Target, a replicative DNA helicase from Caballeronia (possibly just one domain of it): MIRYEQDRRTRAEQNLLSALLRKSENIRHCMNVRCDDFSHDQHGMIFASIRSLIDDGEAVNVESVHAHMQTWHRVNVSTYAYLLTLAELRIATCYTGLYAAAMLNGRKS

Starting binder, a 63-residue minibinder: GFGSEKDIDKIMFKAIKKEGLSIDEAFEAFISMSDEEKEEMENMDFTNPEAIEEFLKSWKEKQ

A model of the two together, with the target as the first chain:
Amino acid sequence: MIRYEQDRRTRAEQNLLSALLRKSENIRHCMNVRCDDFSHDQHGMIFASIRSLIDDGEAVNVESVHAHMQTWHRVNVSTYAYLLTLAELRIATCYTGLYAAAMLNGRKS
Amino acid sequence: GFGSEKDIDKIMFKAIKKEGLSIDEAFEAFISMSDEEKEEMENMDFTNPEAIEEFLKSWKEKQ
Repeated sequence: MIRYEQDRRTRAEQNLLSALLRKSENIRHCMNVRCDDFSHDQHGMIFASIRSLIDDGEAVNVESVHAHMQTWHRVNVSTYAYLLTLAELRIATCYTGLYAAAMLNGRKS
Repeated sequence: GFGSEKDIDKIMFKAIKKEGLSIDEAFEAFISMSDEEKEEMENMDFTNPEAIEEFLKSWKEKQ
């Protein structure tokens, strides 16, 4: 399971996913983010499912994202617990745009 | 676009630039909030640039 304190890029990815799990309308603040911008495959897979649910007009929460990831065969025994961990992070969702910028900035060398 | 929620990014990034912070420094500032600061930020008017600027100034002084 990815730990919150690994590095700044990872923390920005976790904050972004947490914000979207709690307020999917915040996708409008990170329209330039793609699933392959994530440094961890699991984060990219979570984002891809969030994006797909949003595009289909479906609710975004831990249960719907987990179920969607199941339909794409992208879950393992720890996936649900990790989604809960992300959804329960104590972050301010209004700063989703900063989380996206920090994550993309960490991609650069 | 203009609108309260649509403008939060502009207000936030303008405040970060005004305070002379990099994106990475601003991110560290925002994730370092105490539980009390997070509660105050949740009650703040997110379109108020002075509130964001005051938070960033306070963070800088603690560094």

The site centres on a helical target patch of G97, L98, Y99, A101 and A102, flanked by R8, R11 and H29 and by a loop running from R90 to Y95. The binder lays M12 and F13 from helix 1 and I23, F27 and F30 from helix 2 across this surface. Its D24 and E28 pair with the target's arginines, and helix 3 meets the loop. All structures and binding effects here, however plausible, are computed rather than measured.

With F13→M, E28→Q and K38→S introduced, predicted affinity falls sharply. F13 normally rests on target G97, L98 and A101, E28 forms salt bridges with target R8 and R11, and K38 hydrogen-bonds to the backbone of target R90. The mutant has no reliable docking, so the loss can't be pinned on any one mutation.

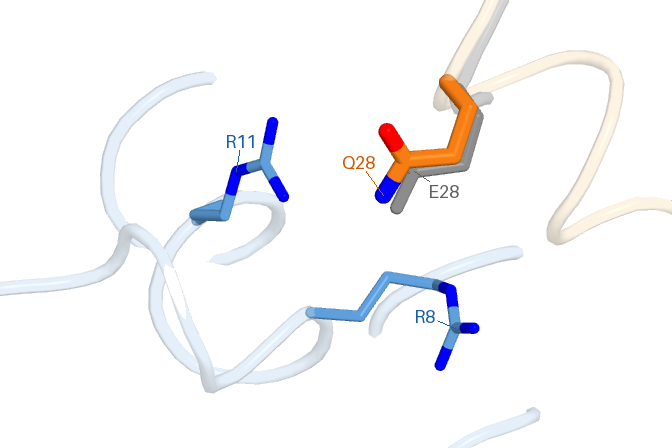
E28→Q beside target R8 and R11, with the old side chain gray, the new one orange and target residues blue. These views use one predicted model apiece and draw its polar contacts as dashes; some don't hold up in repeat predictions, and the text doesn't count them.

Pairing F27→E with E28→Q probably makes a worse binder. F27 spans target R8, R11, A12, N15, Y99 and A102. Glutamate gains a hydrogen bond to target N15 but leaves the arginines and puts a charge against nonpolar residues, while Q28 makes no lasting contact. Both changes could plausibly cost something.

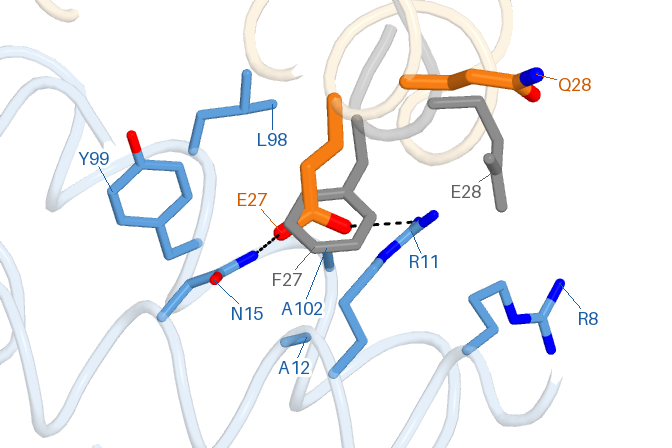
F27→E and E28→Q with target R8, R11, A12, N15, L98, Y99 and A102.

The next mutant carries I8→Y, F13→I and E28→Y, and its predicted affinity drops a long way. I8 only grazes target H29 and C94, but the other mutations remove a well-packed ring and the charge facing target R8 and R11. No convincing complex emerges to show which matters most.

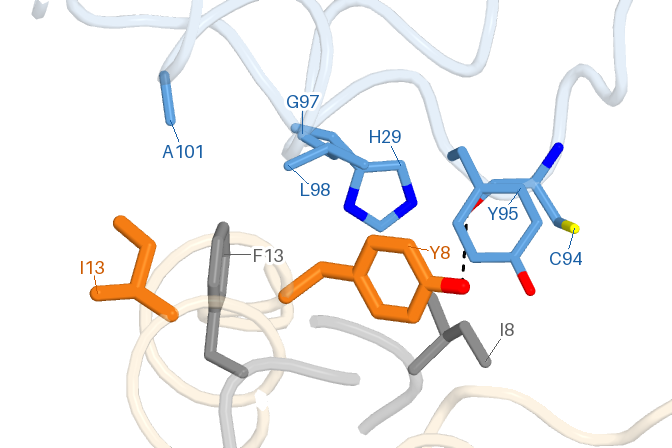
F13→I and I8→Y near target H29, C94, Y95, G97, L98 and A101.

With D24→S, F27→T and E28→G in place, modelled binding is far weaker, and the binder finds no dependable position. D24 ordinarily pairs with target R8 and hydrogen-bonds to target N105. The likely problem is that helix 2 gives up its ring and the acids around it all at once.

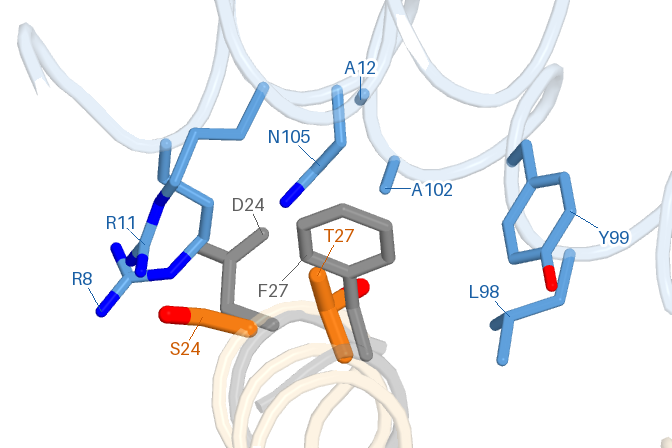
F27→T and D24→S, overlaid on the earlier pose, near target R8, R11, A12, Y99, A102 and N105.

I23→L plus E28→I is probably a step down. Leucine trades isoleucine's packing on target A102 for N105, while keeping A101. I28 still touches target R8 but can't form salt bridges, and I suspect that matters more than the change of shape at 23.

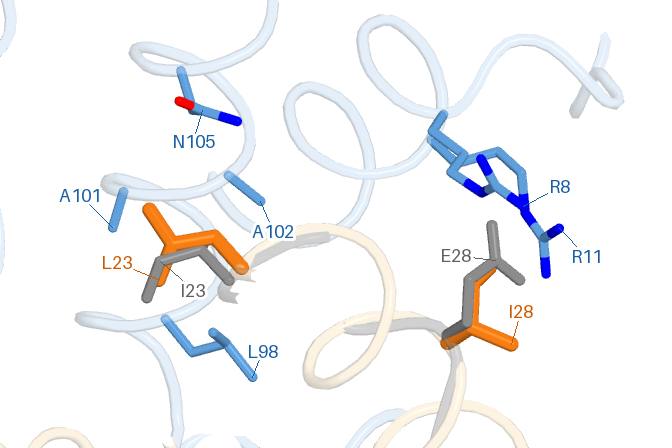
I23→L and E28→I with target R8, R11, A101, A102 and N105.

Changing the binder by F27→T and K38→L lowers predicted affinity greatly. Of the ring's broad footprint, threonine keeps only target A102, and D24 loses its salt bridge to target R8. L38 swaps a backbone hydrogen bond for packing along target R90, I91 and A92, so the space vacated at 27 looks the likelier cause.

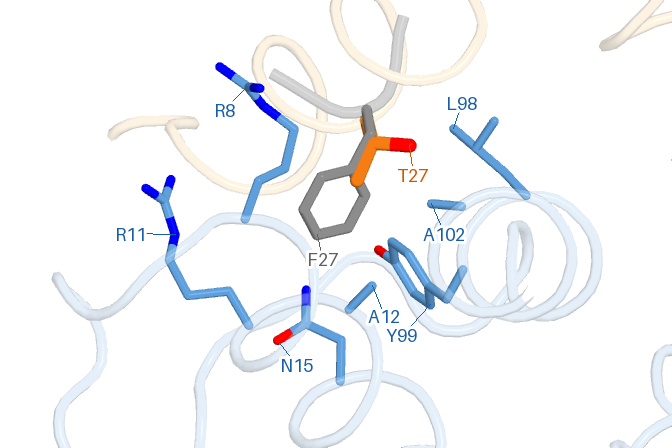
F27→T among target R8, R11, A12, N15, Y99 and A102.

With I31→S and N48→S introduced, predicted affinity rises. I31 packs on target R11, whereas serine just brushes R11 and N15, and position 48 stays off the target. Binder M33 now reaches target Y95, which may reflect a better seating, though the contacts don't really explain the gain. This becomes the best design so far, and later mutants inherit both serines.

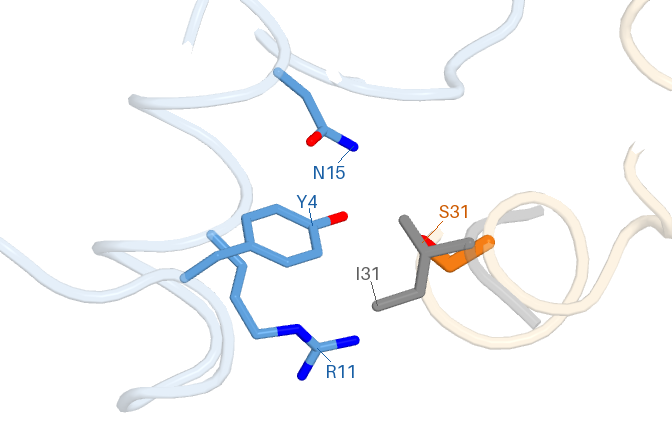
I31→S near target Y4, R11 and N15.

A26→V with E42→D is probably a much worse binder. Valine packs on target L98, which alanine hardly reaches. Aspartate keeps glutamate's contacts with target A92 and T93 and adds a backbone hydrogen bond to C94. However, F13 leaves target G97 and M33 leaves target Y95. Perhaps the extra bulk or the shorter acid shifts the binder.

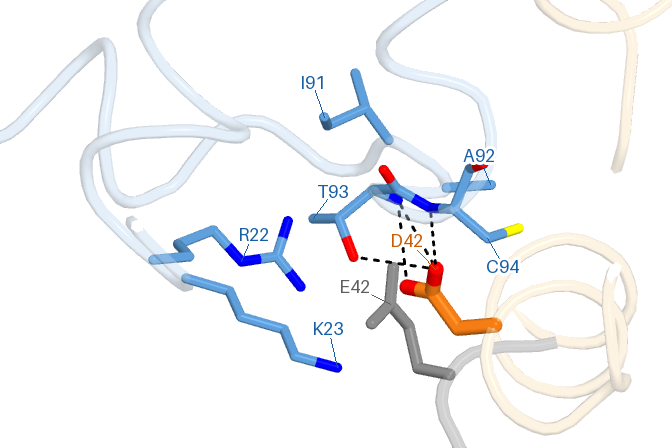
E42→D with target R22, K23, I91, A92, T93 and C94.

When the binder takes E28→Y and F30→N, its computed affinity falls steeply. The salt bridges to target R8 and R11 are no longer possible, and a small polar amide replaces the ring covering target Y95 and L98. The placement is too uncertain to read new contacts from.

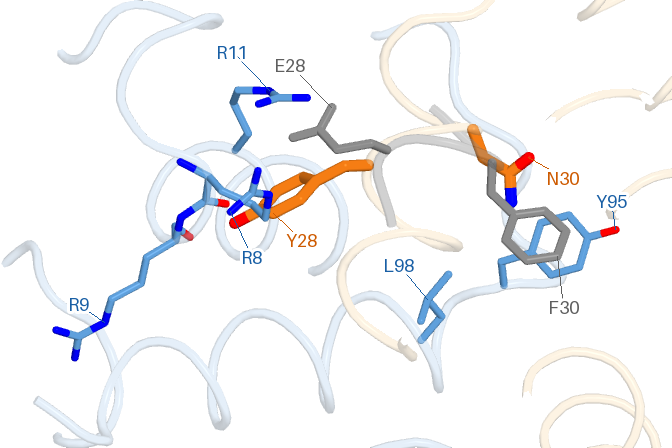
E28→Y and F30→N, overlaid on the earlier pose, near target R8, R11, Y95 and L98.

With D9→E, F30→M and K38→E together, predicted binding weakens greatly. Locally, things look reasonable: E9 keeps target H29 and reaches the backbone of G97, M30 still covers target Y95 and L98, and E38 forms a salt bridge with target R90. But M33 and D35 lose packing, and E42 loses its hydrogen bond to the backbone of target T93. Another acid on helix 3 may disturb its fit against the loop.

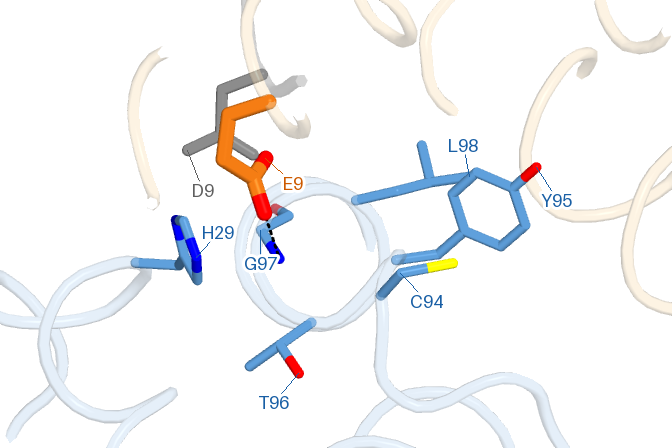
D9→E near target H29, C94, Y95, G97 and L98.

F13→L and D35→W probably give a far poorer binder. Leucine holds none of the ring's contacts with target G97, L98 and A101, and tryptophan leans on target R90 without aspartate's salt bridge. Glycine and alanine leave a low spot on a helix, and it may take a large side chain to reach into it.

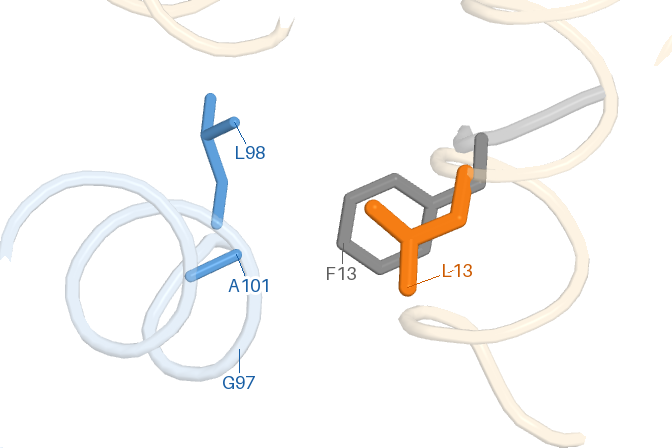
F13→L facing target G97, L98 and A101.

Mutating D24→Y, M33→Y and K38→L brings predicted affinity down sharply. Y24 reaches target A102 and G106 but gives up the salt bridge to R8 and the hydrogen bond to N105. Y33 comes away from target Y95, L38 touches only target R90, and F27 and E42 both lose contacts. The added rings seem to displace more than they contribute.

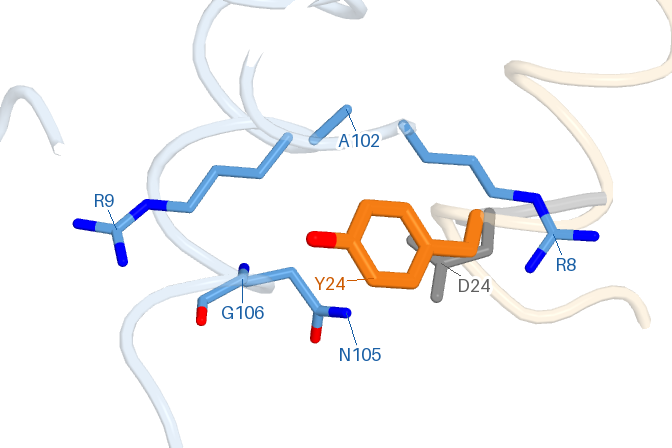
D24→Y with target R8, A102, N105 and G106.

With E28→I and F30→L introduced, modelled affinity falls. L30 touches target Y95 and L98 just as phenylalanine does, while I28 again packs on target R8 without salt bridges. That points toward the missing charge, though the smaller side chain at 30 could contribute.

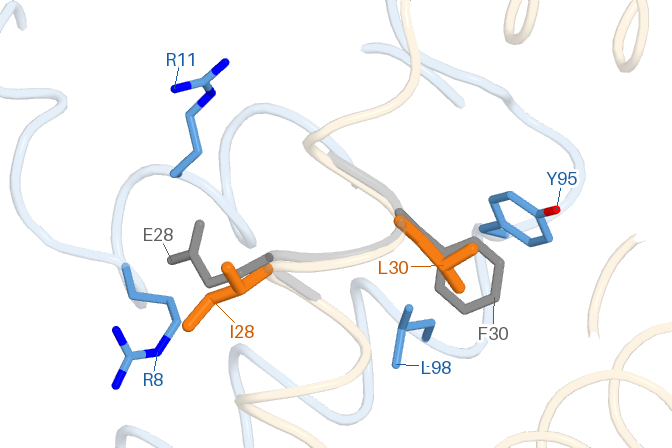
F30→L and E28→I with target R8, R11, Y95 and L98.

The combination M12→E, F27→L and F30→W is probably far worse. It puts a charge where methionine lies on target Y95 and L98, enlarges the ring sharing that patch, and shrinks the side chain at 27. Any of these could spoil the fit, and there is no trustworthy pose to separate them.

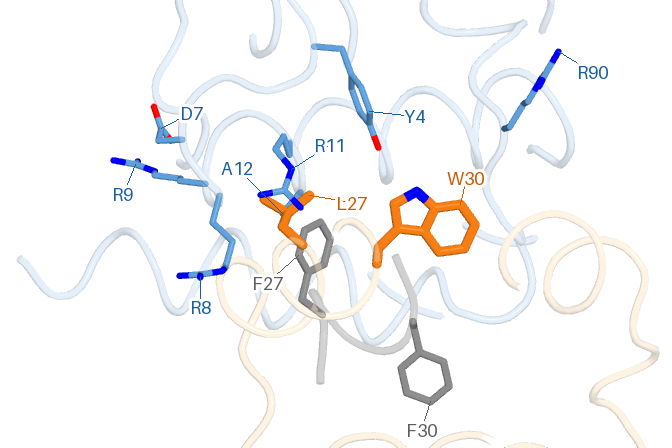
F27→L and F30→W, overlaid on the earlier pose, near target R8, R11, A12 and R90.

Here the binder gets E5→S and T47→V, and its predicted affinity goes up. E5 packs on target R28 and H29 and forms a salt bridge with R28, whereas serine simply hydrogen-bonds to R28. Position 47 has no lasting contact either way, and M41 picks up target C94. The source of the gain is unclear, but this outlying salt bridge appears dispensable. Both mutations stay in the new best design so far.

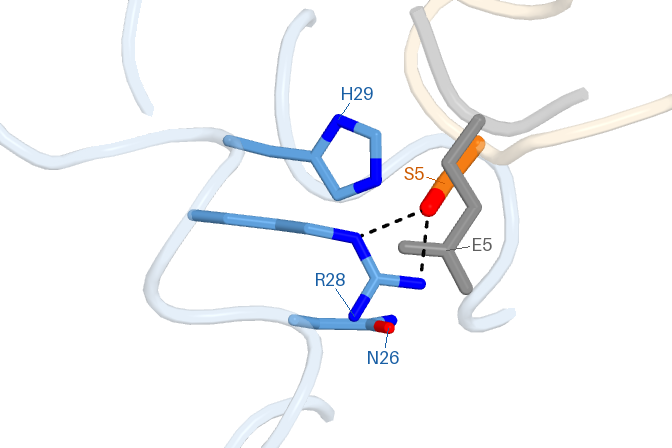
E5→S near target N26, R28 and H29.

With D9→Q, M12→L and D35→P introduced, predicted affinity holds about steady. Q9 exchanges its hydrogen bond to target H29 for bonds to the backbone of C94 and G97. L12 keeps target Y95 but not L98, and P35 touches target R90 without a salt bridge. Gains and losses may cancel, and the mutant isn't carried forward.

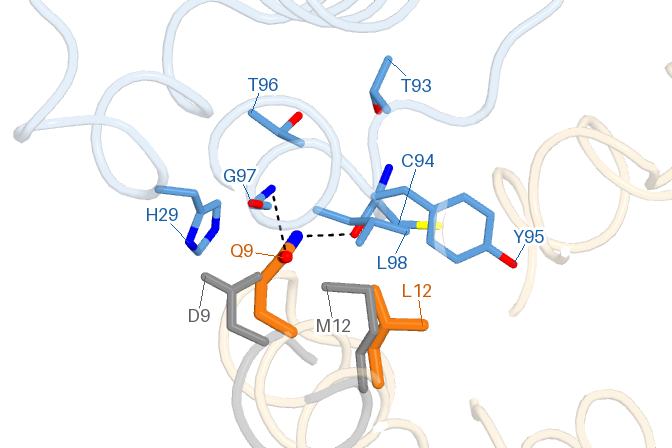
D9→Q and M12→L with target H29, C94, Y95, G97 and L98.

I16→A with F27→Y is probably a much weaker binder, and it has no credible docking. I16 scarcely meets target L98, but it may support the binder's own core. Tyrosine adds a hydroxyl to a ring already closely surrounded by target residues. Either a loosened fold or crowding would fit.

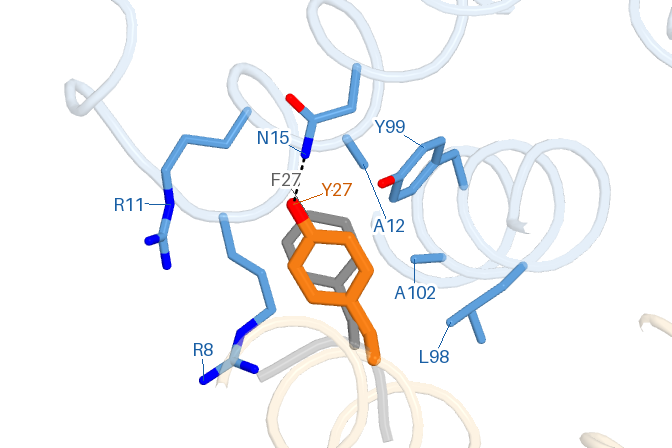
F27→Y among target R8, R11, A12, N15, Y99 and A102.

Altering helix 3 by D35→P, K38→I and M41→A raises predicted affinity. Proline gives up the salt bridge to target R90, and alanine retreats from packing on target C94. I38 replaces lysine's backbone hydrogen bond with packing along target R90, I91 and A92, while E42 loses its salt bridge to target R22 but gains a hydrogen bond to the backbone of C94. The helix may sit more snugly, though no mutation can claim that alone. All three join the best design so far.

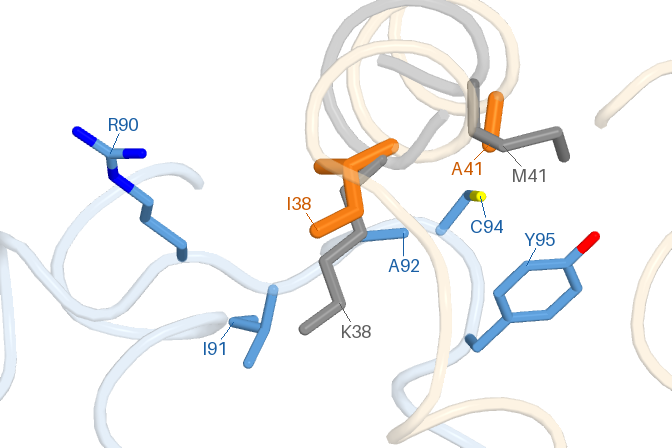
K38→I and M41→A against target R90, I91, A92, C94 and Y95.

With K6→A and F30→M introduced, computed affinity stays about the same. Position 6 is off the target, M30 keeps the packing on target Y95 and L98, and A26 now meets L98 too. Methionine seems tolerated here, which suggests the earlier loss with F30→M owes more to D9→E or K38→E. Neither mutation is kept.

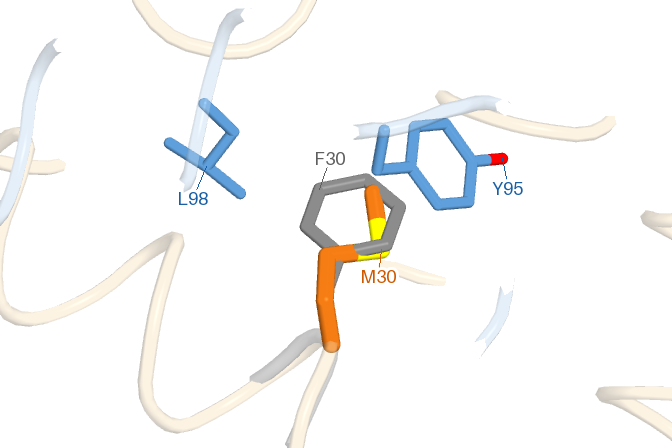
F30→M against target Y95 and L98.

The best design overall carries E5→S, I31→S, D35→P, K38→I, M41→A, T47→V and N48→S. It is predicted to bind far better than the start, with a confidently modelled interface.

Its sequence: GFGSSKDIDKIMFKAIKKEGLSIDEAFEAFSSMSPEEIEEAENMDFVSPEAIEEFLKSWKEKQ

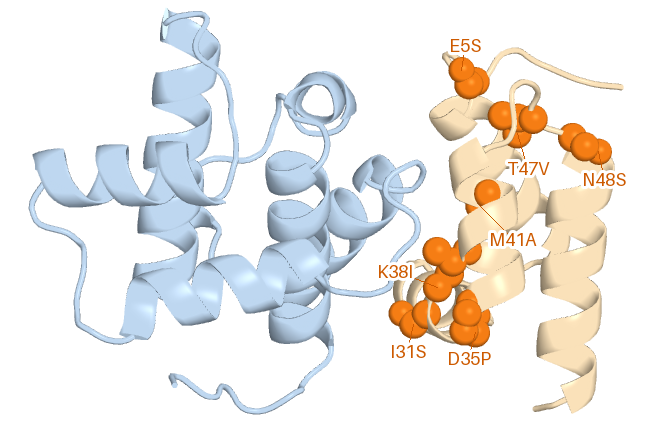
The whole final complex, with the target pale blue, the binder pale orange and side chains that differ from the start as orange spheres.

For this target, the predictions favor a hydrophobic centre with acids beside it. Keep phenylalanine at binder position 13, over target G97, L98 and A101, and at 27, between target R8, R11, A12 and Y99. Keep D24 and E28 facing the target's arginines. Every mutant that changes one of these four fares worse, although always alongside other mutations. Positions 12 and 30 suit nonpolar side chains on target Y95 and L98, with some freedom of shape, while I23 covers target A101 and A102 and M33 adds packing on Y95.

Around the edge, the predictions favor a polar residue at 9 near target H29, small residues at 5, 31 and 41, and I38 along the target loop, with E42 hydrogen-bonding to target T93 and C94. The salt bridges from positions 5 and 35 appear expendable. Avoid shrinking the central rings, putting polar groups into the hydrophobic patch, or trading the helix 2 acids for bulk, since new contacts elsewhere don't make up for those changes in any of these models.